The starting design is a 122-residue nanobody aimed at a DUF2384 domain-containing protein from Acaryochloridaceae. Its structures and binding effects, like those of every variant here, are computed estimates that experiments would need to confirm.

Target: MLNLPDSFDRFLTPEECAQIDQTLLPARDRFSIRIAVYSWRYLQEVSQGLGIGIAELQPQQIEDWLRQDSSLQANELADESFMDLFGRLLISSLVPLHKIAQQDSVEIEALTLPQIISWFENQVKATL

Starting nanobody: EVQLQASGGGFVQPGGSLRLSCAASGSLSSVNFVGWFRQAPGKEREFVSAIRVRGESRSYYADSVKGRFTISRDNSKNTVYLQMNSLRAEDTATYYCAPRGPRSYGKDGEYWGQGTQVTVSS

Numbering runs sequentially along each chain, with no antibody scheme. The nanobody sits against the target's helical stretch from Glu45 to Leu50 and a second patch around Trp65, Gln68 and Asp69. Its three binding loops, CDR1, CDR2 and CDR3, all make contact, as do framework residues such as Phe37, Phe47 and Tyr60. Each new design is made from the working design, the best so far, and compared with it.

## Positions 32, 101 and 105

The binder's Asn32 and the backbone of Gly101 both hydrogen-bond to target Gln48, while Tyr105 rests against target Glu107 and Glu109. With glutamine in place of Asn32, aspartate in place of Gly101 and glutamine in place of Tyr105, does predicted binding go down?

Yes, it drops sharply, and no reliable pose emerges. Disturbing both partners of Gln48 may be costly, but the three effects cannot be separated.

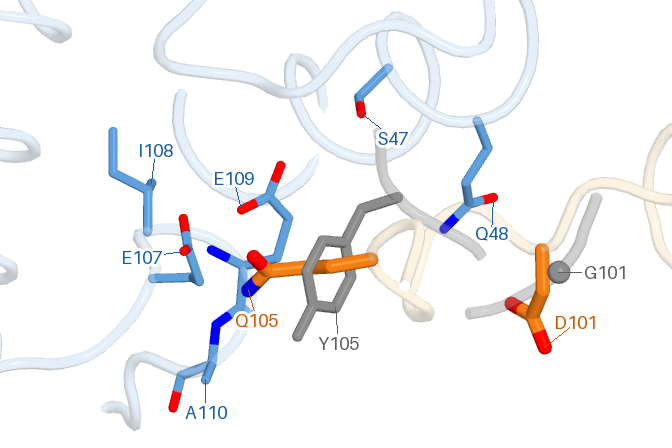
Aspartate at 101 and glutamine at 105 with target Gln48, Glu107 and Glu109; in the close-ups, old side chains are gray, new ones orange and target residues blue. These views use one predicted model apiece and draw its polar contacts as dashes; the description keeps to bonds found in a majority of the models.

## Arginine at 33

Phe33, in CDR1, lies against the target's Glu45, Gln48, Gly49 and Trp65. Could arginine in place of Phe33 boost binding?

No, it is predicted to weaken binding greatly, with no convincing placement on the target. Arginine could in principle pair with Glu45, but a flexible, charged chain probably covers this patch less well than a ring.

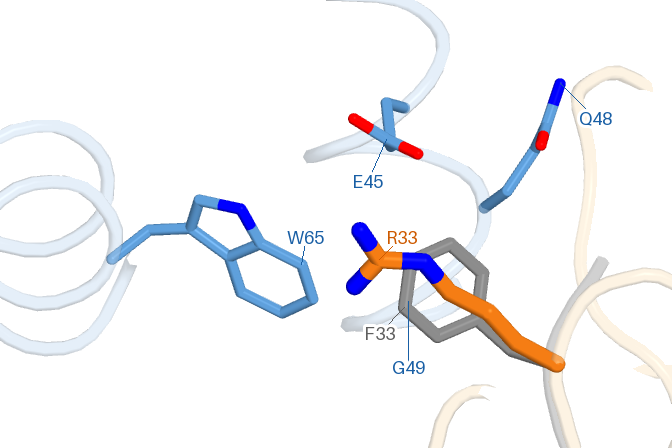
Arginine in place of Phe33, with target Glu45, Gln48, Gly49 and Trp65.

## Lysine at 100

Arg100, in CDR3, leans on target Gln48. Is a design with lysine in place of Arg100 predicted to bind better or worse?

Much worse, and its pose is uncertain. The swap keeps the positive charge, so charge alone does not seem to be what this position needs.

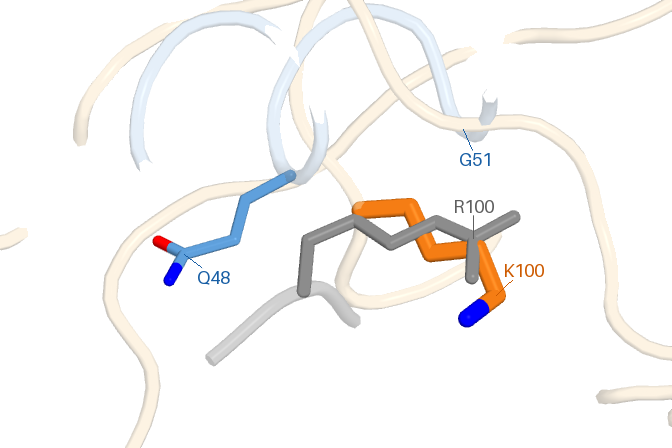
Lysine in place of Arg100, with target Gln48 and Gly51.

## Alanine at 102

The binder's Pro102 only grazes target Gln48. Might alanine in place of Pro102 be expected to bind more poorly?

Yes, far poorer binding is expected, with no settled pose. So slight a contact does not explain the loss. Proline restricts the backbone and may hold CDR3 in shape.

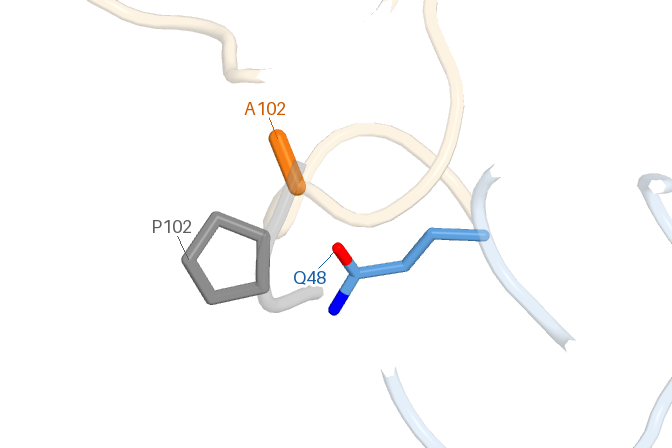
Alanine in place of Pro102, with target Gln48.

## Positions 59, 102 and 105

The binder's Ser59 brushes target Gln68, Pro102 brushes Gln48, and Tyr105 meets Glu107 and Glu109. Are arginine in place of Ser59 and isoleucine in place of both Pro102 and Tyr105 an improvement or a regression?

A large predicted regression, without a dependable pose. Losing the proline again could be enough, though the other swaps may contribute.

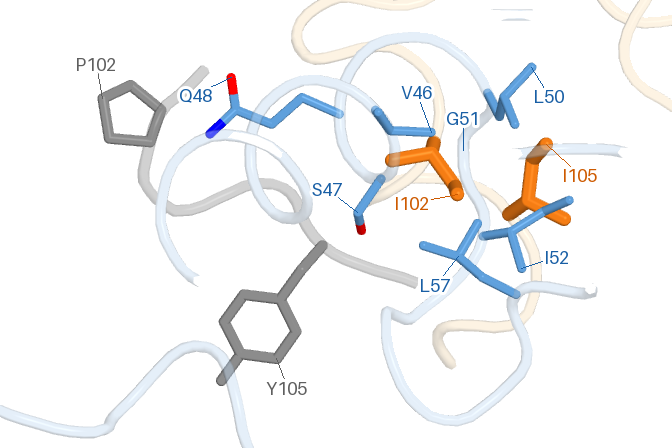
Isoleucine at 102 and 105, with target residues including Ser47, Gln48 and Leu50.

## Asparagine at 101

Gly101 holds target Gln48 through a backbone hydrogen bond. Is binding preserved with asparagine in place of Gly101?

No, predicted binding falls a long way and the pose becomes doubtful. Asparagine has the same bonding groups in its backbone, so the likelier problem is that this loop needs glycine's flexibility or small size.

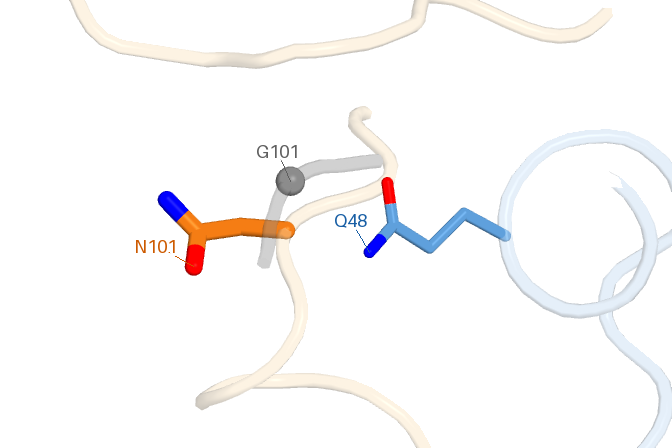
Asparagine in place of Gly101, with target Gln48.

## Tryptophan at 105

Tyr105 reaches from CDR3 to the target's Glu107 and Glu109. If we put tryptophan in place of Tyr105, does predicted binding go down?

Yes, steeply, and the nanobody finds no clear seat. An aromatic ring alone seems insufficient here; tyrosine's size or hydroxyl may matter.

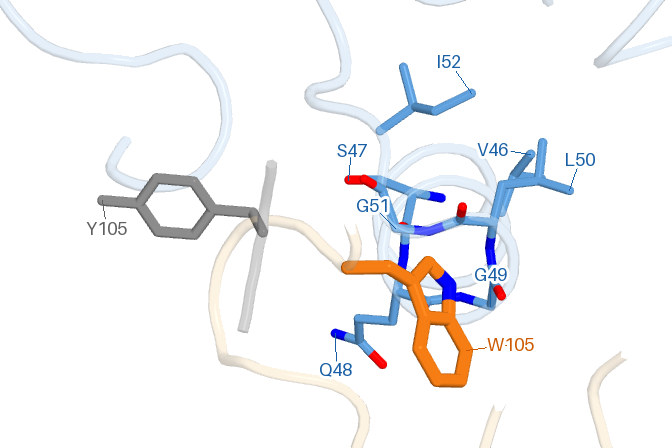
Tryptophan in place of Tyr105, with the target stretch from Val46 to Ile52.

## Glycine at 104

The binder's Ser104 makes only glancing contact with target Gln48. Could glycine in place of Ser104 strengthen binding?

No, binding is expected to be far weaker, and no trustworthy pose appears. The contacts offer little explanation, although an extra glycine could leave CDR3 too floppy.

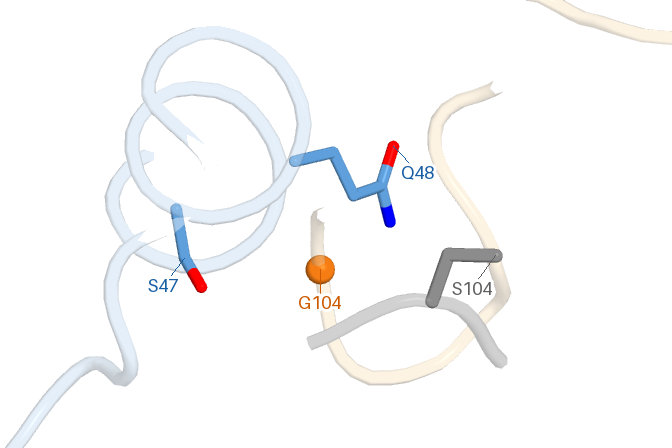
Glycine in place of Ser104, with target Ser47 and Gln48.

## Positions 33, 101 and 106

The binder's Phe33 covers the target patch around Gly49, Gly101 bonds to Gln48, and Gly106 skims Gly51, Ile52 and Gly53. With tryptophan in place of Phe33, leucine in place of Gly101 and lysine in place of Gly106, should binding be better or worse?

Far worse, by prediction, with the pose unresolved. Replacing Gly101 is a plausible cause, given the asparagine result, but this design cannot judge any swap individually.

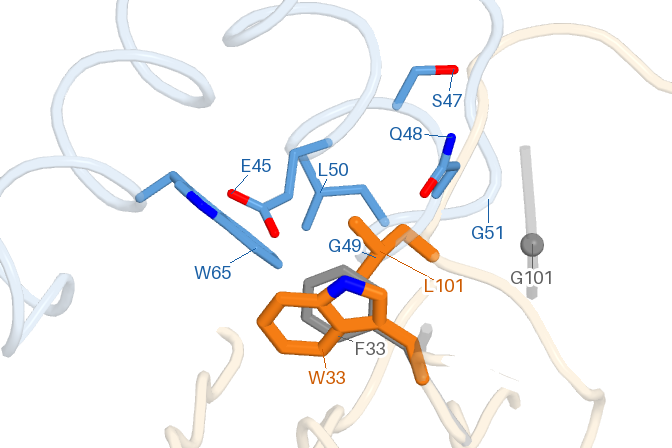
Tryptophan at 33 and leucine at 101, with target residues including Glu45, Gln48, Gly49 and Trp65.

## Positions 59, 100 and 106

The binder's Arg100 rests on target Gln48, while Ser59 lightly touches Gln68 and Gly106 the Gly51 loop. Might tyrosine in place of Ser59, asparagine in place of Arg100 and valine in place of Gly106 bind more poorly?

Yes, much poorer binding is expected, and no firm pose results. A shorter residue at 100 or a branched one at 106 could each upset CDR3.

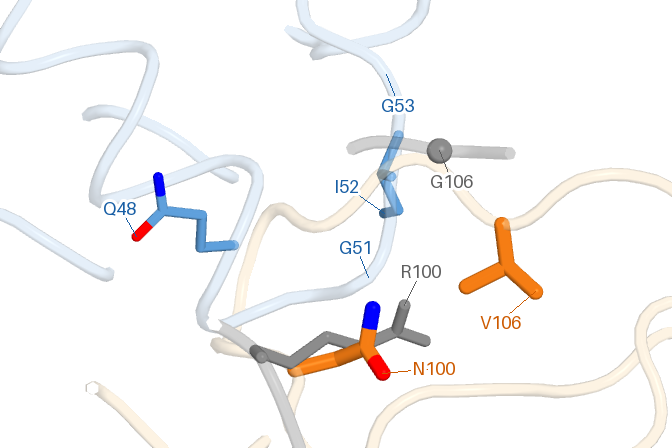
Asparagine at 100 and valine at 106, with target Gln48, Gly51, Ile52 and Gly53.

## Positions 32, 50 and 101

The binder's Ala50 sits against target Gly49, and Asn32 and Gly101 bond to Gln48. Do serine in place of Asn32 and leucine in place of both Ala50 and Gly101 bring an improvement or a regression?

A severe predicted regression, with no credible pose. Leucine may crowd position 50, but the loss of Gly101 could equally account for it. The starting nanobody remains the working design.

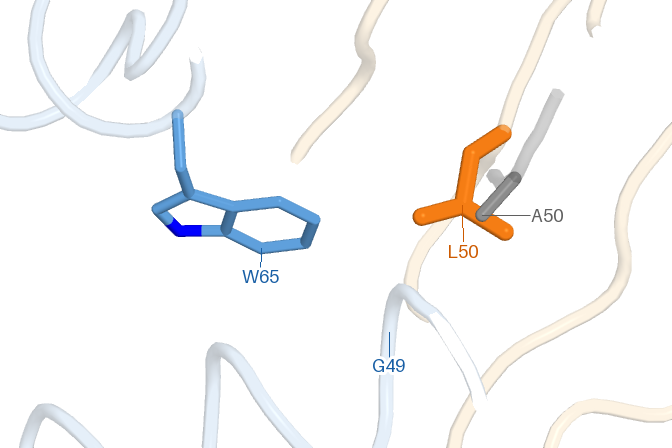
Leucine in place of Ala50, with target Gly49 and Trp65.

## Tryptophan at 33

Phe33 contacts the target's Glu45, Gln48, Gly49 and Trp65. Is binding preserved with tryptophan in place of Phe33 as the only swap?

Preserved and improved, the prediction says, and this becomes the working design. Trp33 still covers Gln48, Gly49 and Trp65, and adds a hydrogen bond to Glu45. Elsewhere, the binder's Tyr105 gains contact with target Ala110, while Phe47 loses touch with Gly49.

Tryptophan probably suits this spot because it combines a broad, flat face with a hydrogen-bond donor. Its earlier poor showing therefore points to the accompanying swaps at 101 and 106.

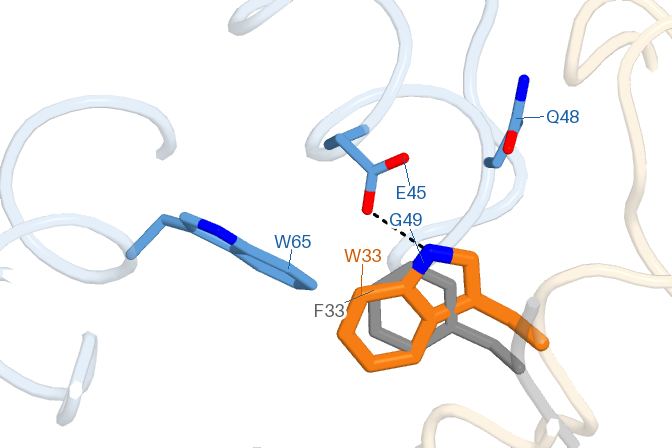
Tryptophan in place of Phe33, with target Glu45, Gln48, Gly49 and Trp65.

## Positions 50, 58 and 107

In the working design, Ala50 touches target Gly49 and Lys107 just reaches Gly51. Arg58 forms salt bridges with target Glu45 and Asp69 and a hydrogen bond to Ser71, but also lies near the positively charged Arg10. With threonine in place of Ala50, asparagine in place of Arg58 and arginine in place of Lys107, does predicted binding go down?

No, it goes up, and all three swaps are carried forward. Thr50 hydrogen-bonds to the backbone of target Gly49 and nestles against Gly49 and Trp65. Asn58 hydrogen-bonds to Asp69 and Ser70, while the binder's Arg107 makes no lasting contact.

The new bonds and relief from repulsion by Arg10 may outweigh the lost salt bridges, though no single swap can take the credit.

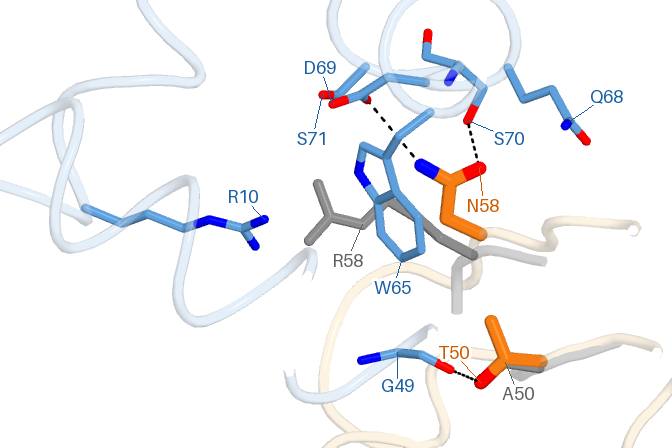
Threonine at 50 and asparagine at 58, with target Arg10, Gly49, Trp65, Asp69 and Ser70.

## Threonine at 33

Trp33 bonds to target Glu45 and covers Gln48, Gly49 and Trp65. Could threonine in place of Trp33 boost binding?

No, it is predicted to reduce binding drastically. The nanobody adopts a different pose, in which Thr33 merely grazes target Asp21. Threonine can donate a hydrogen bond too, but apparently the large ring is needed to anchor the original arrangement.

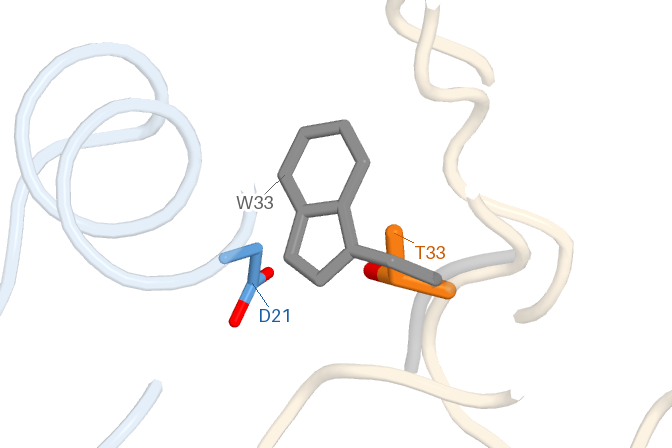
Threonine in place of Trp33, with target Asp21.

## Methionine at 100

Arg100 still lies against target Gln48. Is methionine in place of Arg100 predicted to bind better or worse?

Better, and the swap joins the working design. The pose shifts, with Met100 now resting on target Leu50. The binder's Phe37 loses its contacts with Leu50 and Gly51, and Tyr105 lets go of Glu109.

An uncharged, greasy side chain is a natural partner for leucine, which may explain why methionine helps where lysine did not. Because the pose moves, the gain may also have more distant causes.

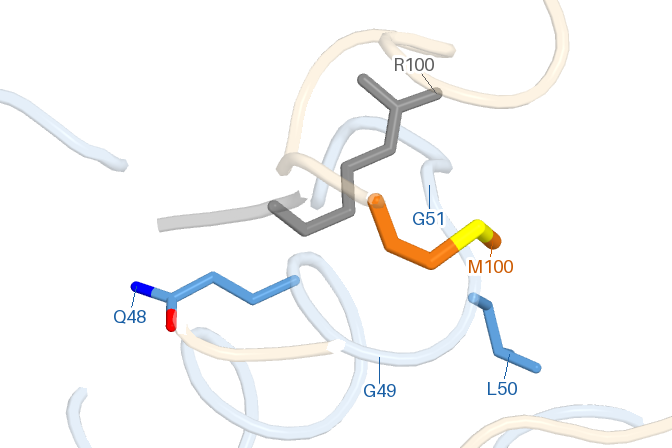
Methionine in place of Arg100, with target Gln48, Gly49, Leu50 and Gly51.

## Asparagine at 52

Arg52, in CDR2, forms a salt bridge with target Glu45. Might asparagine in place of Arg52 be expected to bind more poorly?

Yes, far more poorly in the prediction, with no well-defined pose. Asparagine is neutral and shorter, so it probably cannot replace that pairing.

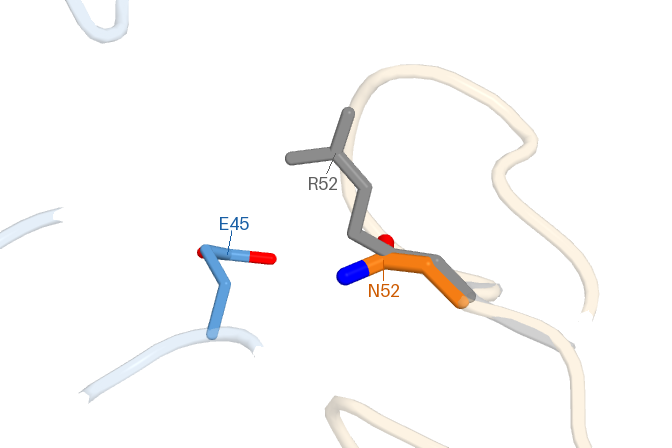
Asparagine in place of Arg52, with target Glu45.

## Positions 33, 58 and 103

The binder's Trp33 now lies on target Gln48, Gly49 and Trp65, Asn58 bonds to Asp69 and Ser70, and Arg103 skims Glu107. Do glycine in place of Trp33, tyrosine in place of Asn58 and histidine in place of Arg103 make an improvement or a regression?

A major predicted regression, leaving no reliable pose. Removing the ring at 33 is the leading suspect after the threonine result, although the other swaps are untested alone.

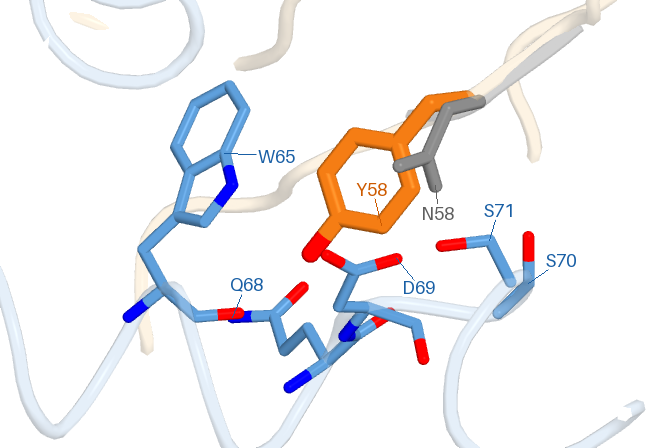
Tyrosine in place of Asn58, with target Trp65, Gln68, Asp69, Ser70 and Ser71.

## Serine at 52

Arg52 remains paired with target Glu45. Is binding preserved with serine in place of Arg52?

No, predicted binding is greatly reduced and the pose is again uncertain. Two small polar replacements have now fared alike, suggesting that arginine's charge, reach or both are needed.

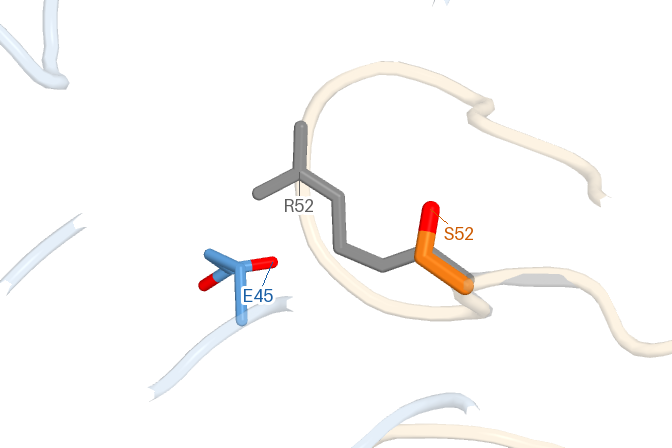
Serine in place of Arg52, with target Glu45.

## What this target wants

The best design overall carries Trp33, Thr50, Asn58, Met100 and Arg107. It is predicted to bind far better than the start, with moderate confidence in its interface.

Final nanobody: EVQLQASGGGFVQPGGSLRLSCAASGSLSSVNWVGWFRQAPGKEREFVSTIRVRGESNSYYADSVKGRFTISRDNSKNTVYLQMNSLRAEDTATYYCAPMGPRSYGRDGEYWGQGTQVTVSS

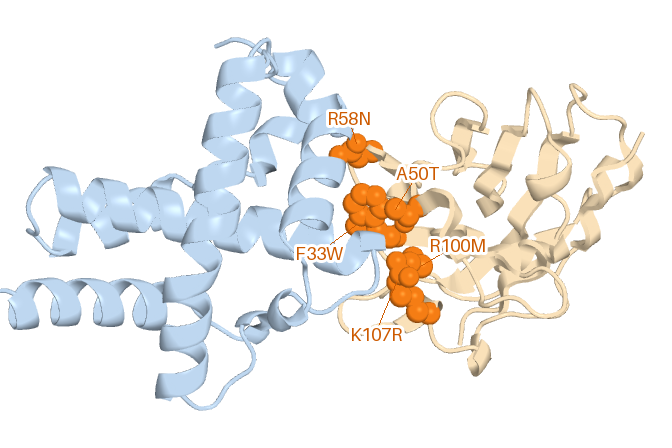
The final complex, with the target pale blue, the binder pale orange and the side chains that differ from the start as orange spheres.

The predictions favor a large aromatic at binder position 33, preferably tryptophan, over target Gln48, Gly49 and Trp65. Its hydrogen bond to Glu45 is absent from the final model, so the ring's coverage looks like the more durable contribution. They also favor arginine at 52 to pair with Glu45, and hydrophobic methionine at 100 against Leu50.

Compact polar residues appear to suit 50 and 58, with threonine bonding to target Gly49 and asparagine to Asp69 and Ser70, though they were only tested together, alongside Arg107. Binder Asn32 keeps its bond to Gln48, and framework Tyr60 lies against Leu50, Asp64, Trp65 and Gln68.

The predictions argue against arginine or small residues at 33, short polar residues at 52 and lysine at 100. They also favor keeping Gly101, Pro102, Ser104 and Tyr105, where each single swap tried on the starting design was very costly. Some of these hardly touched the target, so their value may lie in shaping CDR3.